# Side-chain changes in a minibinder against a glutamate dehydrogenase

Target, NAD-specific glutamate dehydrogenase from *Caminibacter mediatlanticus* (possibly a single domain): MKARYEYAKKGGNINLDSIDNSAGVNISDYEVNMKIILNKLVDEKKLTENYKNNILKELTNEVVKKVLTNSSLQSKHLSIKNPTKEEIINILNILDNTDFFKREYFYLPNNDSIDLIFKNNKIIRPAYAIIMLYNKIYKKRYLLKNNLATDEKYLFEYFPKTFVKMFRNEILNHPLKKEIIATQMVK

Starting binder, 64 residues: MTEAERSQRRYAETLVEVVAEDPGSYEAADRILSRLIESGELAPDDQEFMRRARREALEEYRRR

The predicted pose of the binder on its target:
């Protein structure tokens, strides 16, 4: 039985796509985070609704480019890395202690049967993708819990370049600032 | 001039600066400004300001 990823959504409310490869979901997250800034400016009467819509429309291409780049980097990472059985067991032992991960939801073996997800000493892609997904969720929660998601360079990497130049101060005051930083740190 | 008008003029000036720093941004900057001009929602002075910004963005693009 495949568990829903509602735990990931709760823990990283701005990053819905770690377990969902849909580019549409990723684009929606970037658009929401830009709209949070633009809607506040409209509410403060510093920007018109029409100006907001024009900005969003014309920056869609930059958003699409960022989504495709992120998907390509994730796929390349999974193709290049070859973790050992010991490394995988260590990650799974950590994840077992969380409230958002159970091995049986993904048909992952216990430690004594770890060979079942390896072929020719290489972890099979479906198992590796799931394990890395939840390891990123764990790392994101760790960063947020320990107040480590503070490096603002990650905010400027997240948003399209033109958007950053137009709204630098608003980005620095984004209500989801730490969540965005944590998401970028664990990529 | 209202705060909204001042802010929107500052954003237009920022778009010109973006093109000066990165000519690859010209098409997005030009389309944002042209759609604002074409919307019919700008006061005459603001529309003239945006047309000037659009010309300045083109000039910055062409210097490269």
């Amino acid at each position: 039985m495949k568990a829903r990823y509602e735990y990931a959504k709760k823990g990283g409310n701005i990053n819905l796509d770690s377990i969902d490869n849909s580019a549409g979901v990723n684009i929606s997250d970037y658009e929401v985070n830009m709209k949070i800034i633009l809607n506040k400016l409209v509410d403060e009467k510093k920007l018109t609704e029409n100006y907001k819509n024009n900005i969003l429309k014309e920056l869609t291409n930059e958003v699409v480019k960022k989504v495709l780049t992120n998907s390509s980097l994730q796929s390349k990472h999974l193709s290049i890395k070859n973790p050992t059985k010991e490394e995988i067991i260590n990650i799974l032992n950590i994840l077992d202690n969380t409230d958002f991960f159970k091995r049986e939801y993904f048909y992952l073996p216990n430690n004594d049967s770890i060979d079942l997800i390896f072929k020719n000493n290489k972890i099979i892609r479906p198992a590796y993708a799931i394990i890395m997904l939840y390891n990123k969720i764990y790392k994101k929660r760790y960063l947020l819990k320990n107040n480590l998601a503070t490096d603002e360079k990650y905010l400027f990497e997240y948003f399209p370049k033109t958007f950053v130049k137009m709204f630098r101060n608003e980005i620095l005051n984004h209500p989801l600032k730490k969540e965005i930083i944590a998401t970028q740190m664990v990529k | 001039m209202t705060e909204a008008e001042r802010s929107q003029r500052r954003y237009a000036e920022t778009l010109v600066e973006v093109v000066a720093e990165d000519p690859g941004s010209y098409e997005a900057a030009d389309r944002i400004l042209s759609r604002l001009i074409e919307s019919g929602e700008l006061a005459p002075d603001d529309q003239e300001f945006m047309r000037r910004a659009r010309r300045e963005a083109l000039e910055e693009y062409r210097r490269r």

The target site comprised a loop from Lys45 to Thr48, a helical stretch from Asn50 to Glu62, and further helical residues, including Lys161, Lys165, Met166 and Phe167. All structures and binding effects described here, however plausible, were computed rather than measured. Each variant was made from the working design, the best one so far.

## 1. Q8L + D22Q + R31Y

Q8L + D22Q + R31Y gave a poorer predicted binder than the start. The changes lay in helix 1, the following loop and helix 2, respectively. Neither design could be placed reliably on the target, so contacts could not explain the difference.

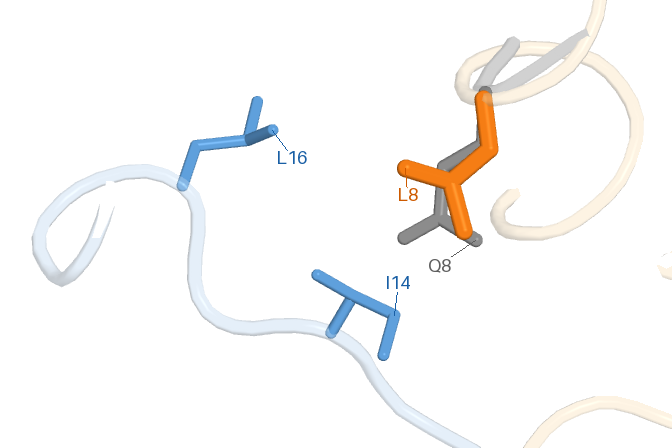
Q8L near target Ile14 and Leu16, with the starting binder laid onto the variant's pose (old side chain gray, new orange, target residues blue). Each close-up shows one of several predicted models, with close polar atoms joined by dashes; the text goes by what most predictions agree on, which may be fewer bonds.

## 2. A4I + E21Y + D22E

A4I + E21Y + D22E was predicted to bind far better and became the working design. The binder now adopted a defined pose. Its Ile4, in helix 1, lay against target residues Lys45 to Thr48, and its loop residue Glu22 formed salt bridges with target Lys161 and Lys165. Both longer side chains may have improved reach, although their contributions were not separated. Binder Tyr21 made no persistent contact.

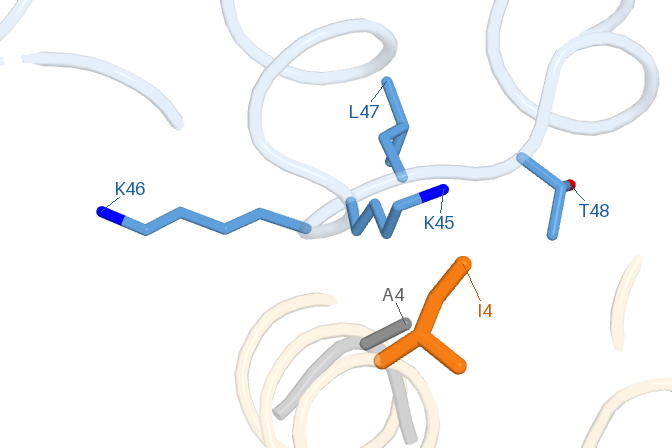
A4I beside target Lys45, Lys46, Leu47 and Thr48.

## 3. E22L + A28T + E41T

The predicted effect of E22L + A28T + E41T was strongly negative, and the pose became uncertain. In the binder, Leu22 could not form the lysine salt bridges, Thr28 added bulk where alanine had met target Glu62, and Thr41 shortened a loop side chain that had hydrogen-bonded to target Thr48 and Asn50. Any of these could have contributed.

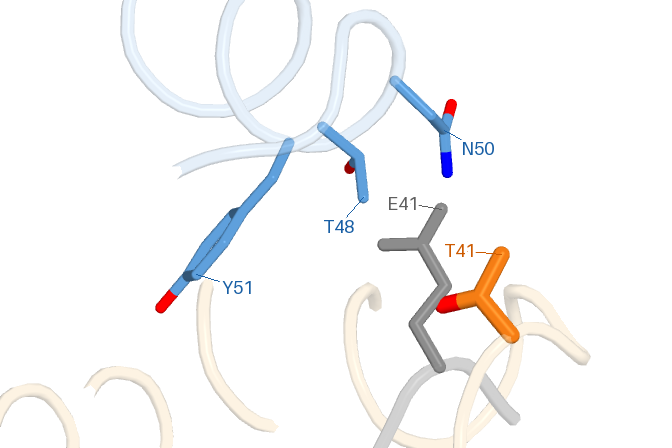
E41T overlaid on the earlier pose, with target Thr48, Asn50 and Tyr51.

## 4. L36A

L36A alone produced a much poorer predicted binder, with no dependable placement. Binder Leu36, in helix 2, had rested against target Tyr51. Trimming it to a methyl group probably removed hydrophobic support that this version of the interface needed.

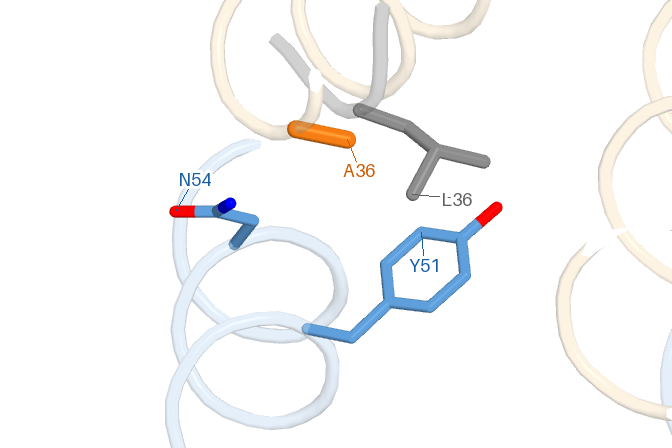
L36A with target Tyr51 and Asn54.

## 5. Y21E

The reversion Y21E was predicted to bind worse. Glu21, at the end of binder helix 1, gained a salt bridge to target Lys165, but neighboring Glu22 lost its own, suggesting competition for one partner. Binder Val18 and Ser39 gained contacts with target Thr162 and Asn50, while binder Ala28 and Glu41 lost theirs with target Glu62 and Thr48. The new ion pair thus came with a reshuffled interface.

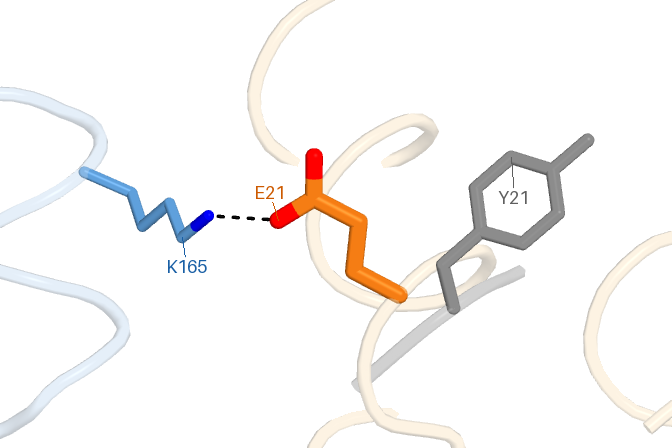
Y21E with target Lys165.

## 6. Y11L + R35K + E41M

Y11L + R35K + E41M had a large negative predicted effect and left the pose unresolved. Tyr11 in binder helix 1 had contacted target Leu47, Met166 and Phe167, a hydrophobic patch that leucine may cover less well. Arg35 in helix 2 had paired with target Glu58; lysine kept the charge but altered its geometry. Met41 lacked the carboxylate that had accepted hydrogen bonds.

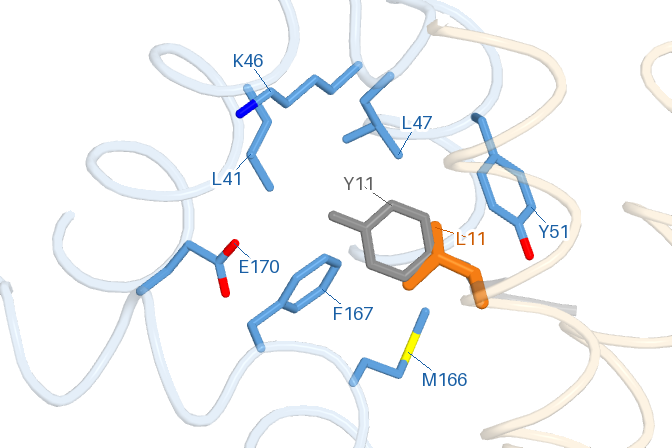
Y11L among target residues including Leu47, Met166 and Phe167.

## 7. I4W + R31I + I32V

With I4W + R31I + I32V, the design was predicted to bind far worse, and no clear pose emerged. Tryptophan may have been too bulky beside the target loop. In binder helix 2, Arg31 had touched target Glu58, and Ile32 had nestled against target Ile55, Glu58 and Leu59; both replacements had less reach.

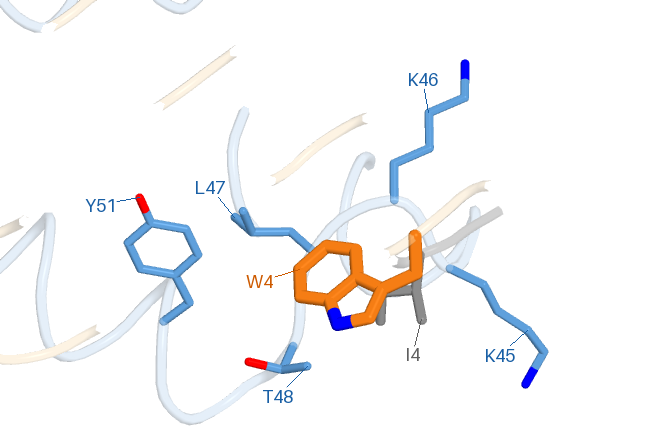
I4W overlaid on the earlier pose, with target Lys45 to Thr48 and Tyr51.

## 8. E3D + Q8H + E22K

E3D + Q8H + E22K was a far poorer predicted binder, without a settled orientation. Binder Glu3 had only grazed the target, whereas Gln8, also in helix 1, had contacted target Leu47 and Tyr51 and hydrogen-bonded to Thr48. Histidine may have fitted badly there, and binder Lys22 plausibly repelled target Lys161 and Lys165.

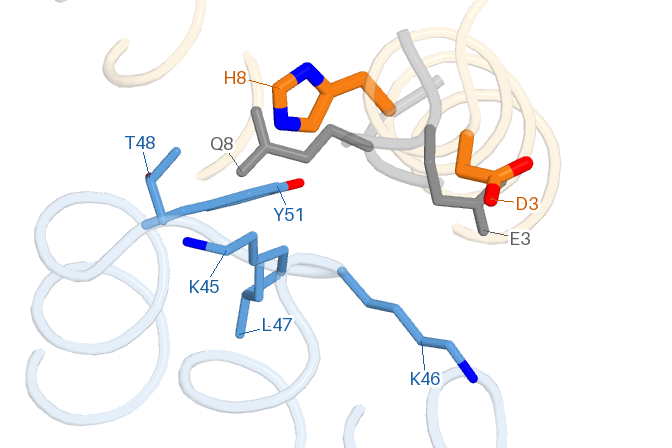
Q8H and E3D overlaid on the earlier pose, with target Lys45 to Thr48 and Tyr51.

## 9. I4E + S25M + E41D

For I4E + S25M + E41D, the predicted effect was strongly negative, and placement became unreliable. In the binder, Glu4 put a charge where a nonpolar group had met the target loop, and Asp41 may have fallen short of target Thr48 and Asn50. The binder's loop residue Ser25 had made only glancing contact.

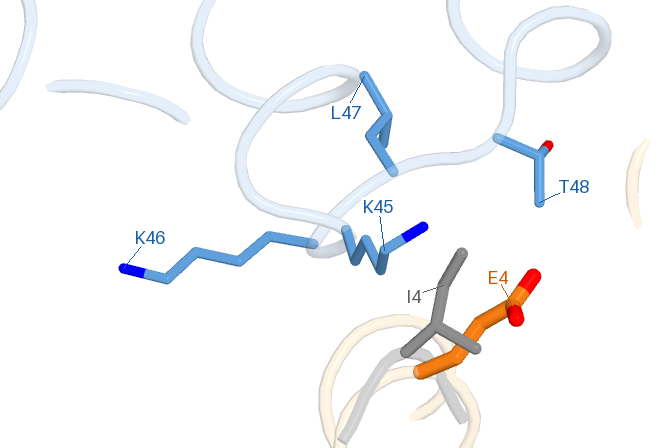
I4E overlaid on the earlier pose, with target Lys45 to Thr48.

## 10. A29N + I32F + S39T

A29N + I32F + S39T, all in helix 2, was predicted to bind much worse and lacked a defined pose. Binder Ala29 and Ser39 had merely brushed target Thr162 and Asn50. Crowding by phenylalanine at the more closely engaged position 32 was a plausible cause, but was not isolated.

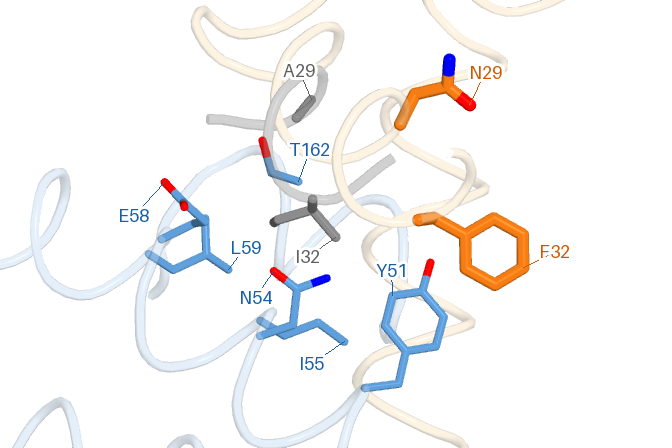
I32F and A29N overlaid on the earlier pose, with target residues including Ile55, Leu59 and Thr162.

## 11. Q8R + Y11F + E41K

Q8R + Y11F + E41K yielded a much poorer predicted binder that could not be positioned with confidence. Binder Arg8 and Lys41 brought positive charge toward a target loop already carrying two lysines, and Lys41 could not accept the former hydrogen bonds. Phe11 kept the aromatic ring but lost its hydroxyl.

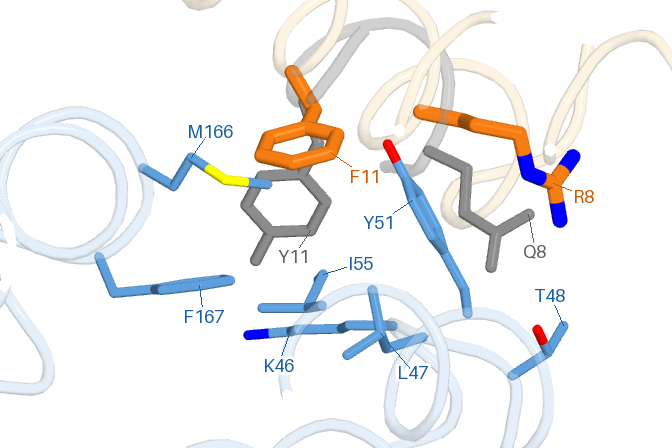
Y11F and Q8R overlaid on the earlier pose, with target residues including Leu47, Tyr51 and Phe167.

## 12. R6E + Q8K + Y11F

The predicted effect of R6E + Q8K + Y11F was large and negative, with no clear pose. Binder Arg6, in helix 1, had had no regular partner. This variant shared Phe11 and a positive residue at position 8 with the previous one, so either charge beside target Leu47 or the missing hydroxyl could have mattered.

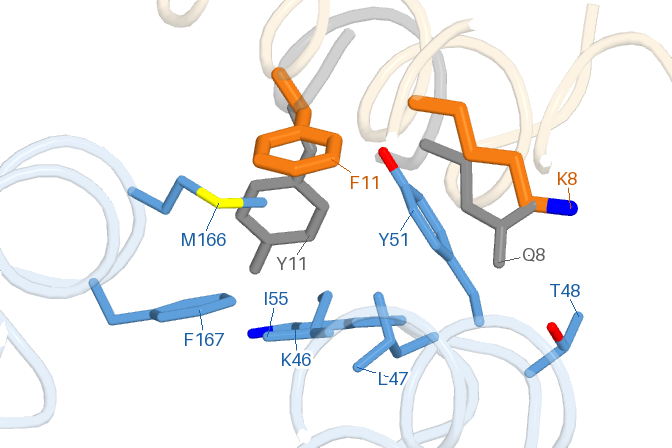
Y11F and Q8K overlaid on the earlier pose, with target residues including Leu47, Tyr51 and Met166.

## 13. I4A + S7T + D30E

I4A + S7T + D30E was predicted to bind far worse, although it retained a pose. Binder Ala4 reached only target Lys46, where isoleucine had spanned the loop. Binder Thr7 still touched Lys46 but lost serine's hydrogen bond to its backbone. Position 30 stayed out of contact, suggesting that the damage arose in helix 1.

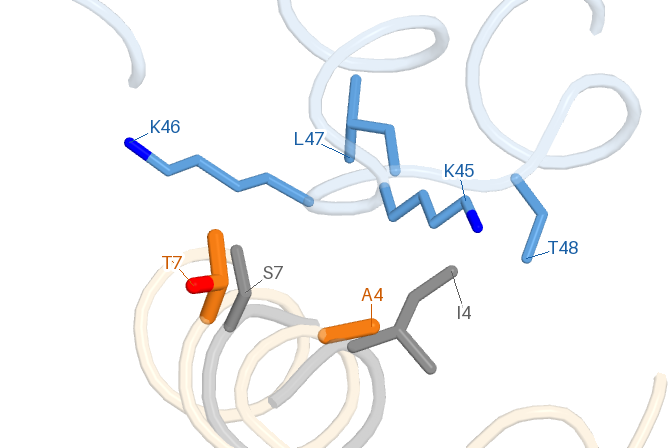
I4A and S7T with target Lys45 to Thr48.

## 14. I32S

The single change I32S made a far poorer predicted binder, with an indeterminate pose. A small polar side chain presumably could not replace isoleucine against target Ile55 and Leu59. Ile32 had also hydrogen-bonded to target Asn54, but through its backbone, which serine shares, so lost packing was the likelier cause.

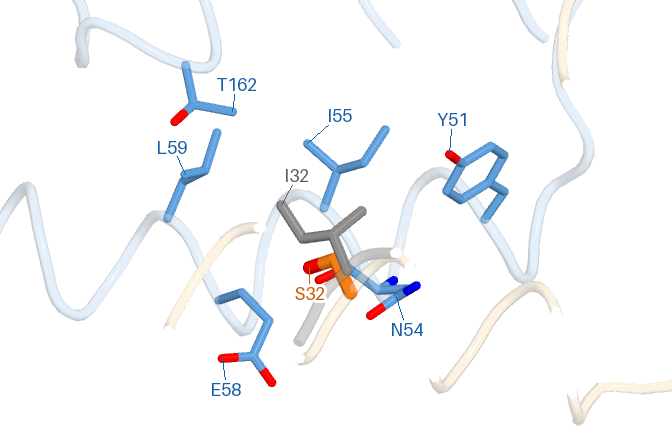
I32S overlaid on the earlier pose, with target residues including Ile55, Glu58 and Leu59.

## 15. Q8L

Q8L alone had a positive predicted effect and was carried into the working design. Binder Leu8 kept the contacts with target Leu47 and Tyr51 while giving up the hydrogen bonds to Thr48. A nonpolar side chain probably suited these neighbors better, since burying an amide costs it its bonds to water. The same change had not rescued variant 1, which had a different background and other changes.

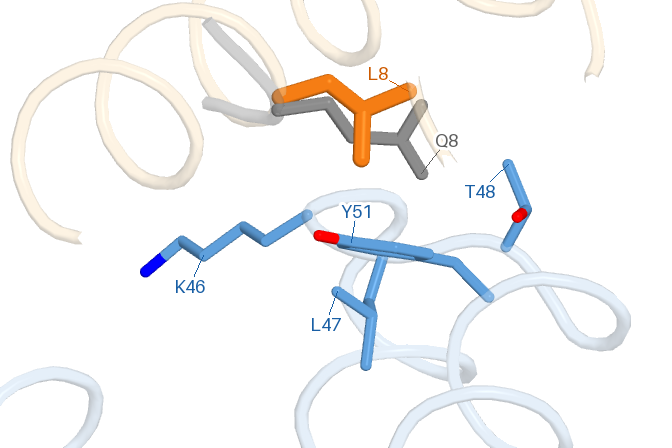
Q8L with target Lys46, Leu47, Thr48 and Tyr51.

## 16. Y21E + S25T + L36A

Y21E + S25T + L36A left predicted binding about unchanged and was not adopted. Binder Glu21 had no lasting contact, Thr25 remained peripheral, and Ala36 still touched target Tyr51. Y21E and L36A had each been unfavorable earlier. Binder Leu8, which also contacted Tyr51, may have made the interface more tolerant, though compensation among the new changes was also possible.

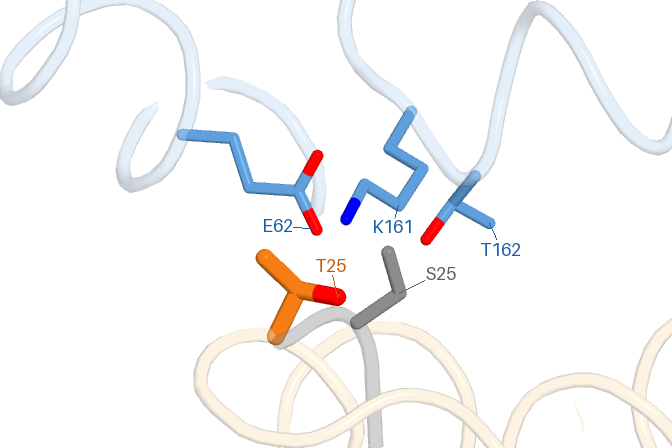
S25T with target Glu62, Lys161 and Thr162.

## 17. E22Y + L36F + E41K

E22Y + L36F + E41K was predicted to bind much worse, and its placement was uncertain. It removed the binder carboxylates that had engaged target Lys165, Thr48 and Asn50, while binder Phe36 may have crowded target Tyr51.

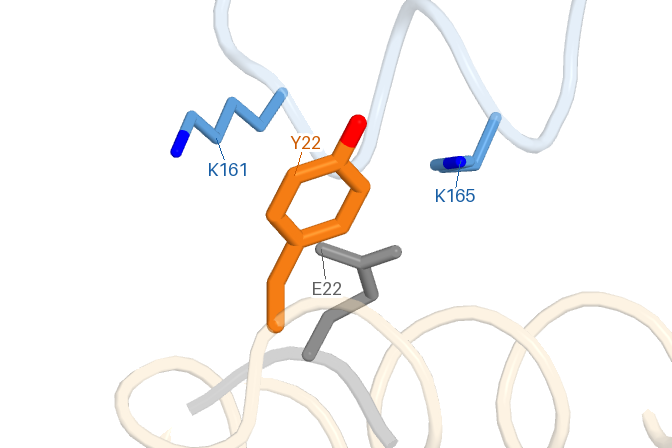
E22Y overlaid on the earlier pose, with target Lys161 and Lys165.

## Final design and target preferences

The best design was variant 15, carrying A4I + Q8L + E21Y + D22E: MTEIERSLRRYAETLVEVVAYEPGSYEAADRILSRLIESGELAPDDQEFMRRARREALEEYRRR

It was a far better predicted binder than the start, with a confidently modelled interface.

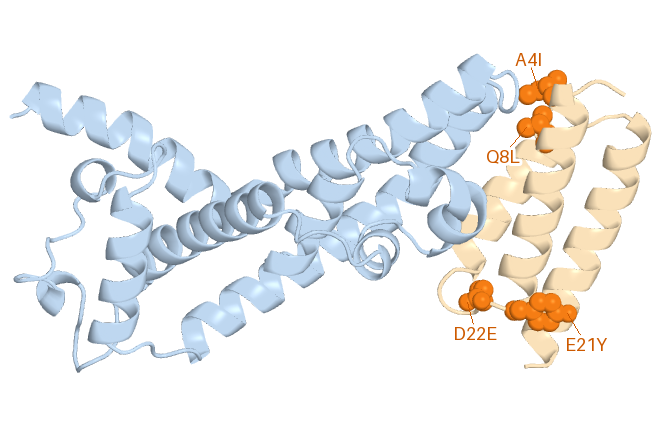
The final complex, with the target pale blue, the binder pale orange and side chains differing from the start as orange spheres.

The predictions favored a hydrophobic center built from two binder helices: Ile4 along the target loop, Leu8 against target Leu47 and Tyr51, Tyr11 against Leu47, Met166 and Phe167, and Ile32 against Ile55 and Leu59. Single changes directly supported aliphatic side chains at positions 8 and 32, whereas the value of Leu36 and Tyr21 depended on context.

Around this center, the favored design paired binder Glu22 with target Lys165, and binder Arg31 and Arg35 with target Glu58. Binder Ser7 hydrogen-bonded to target Lys46, and binder Glu41 to target Thr48 and Asn50.

The predictions disfavored a small polar residue at binder position 32. Less certainly, because the changes came in groups, they argued against shrinking, enlarging or charging Ile4, placing positive charge at position 8, and replacing Tyr11, Glu22 or Glu41.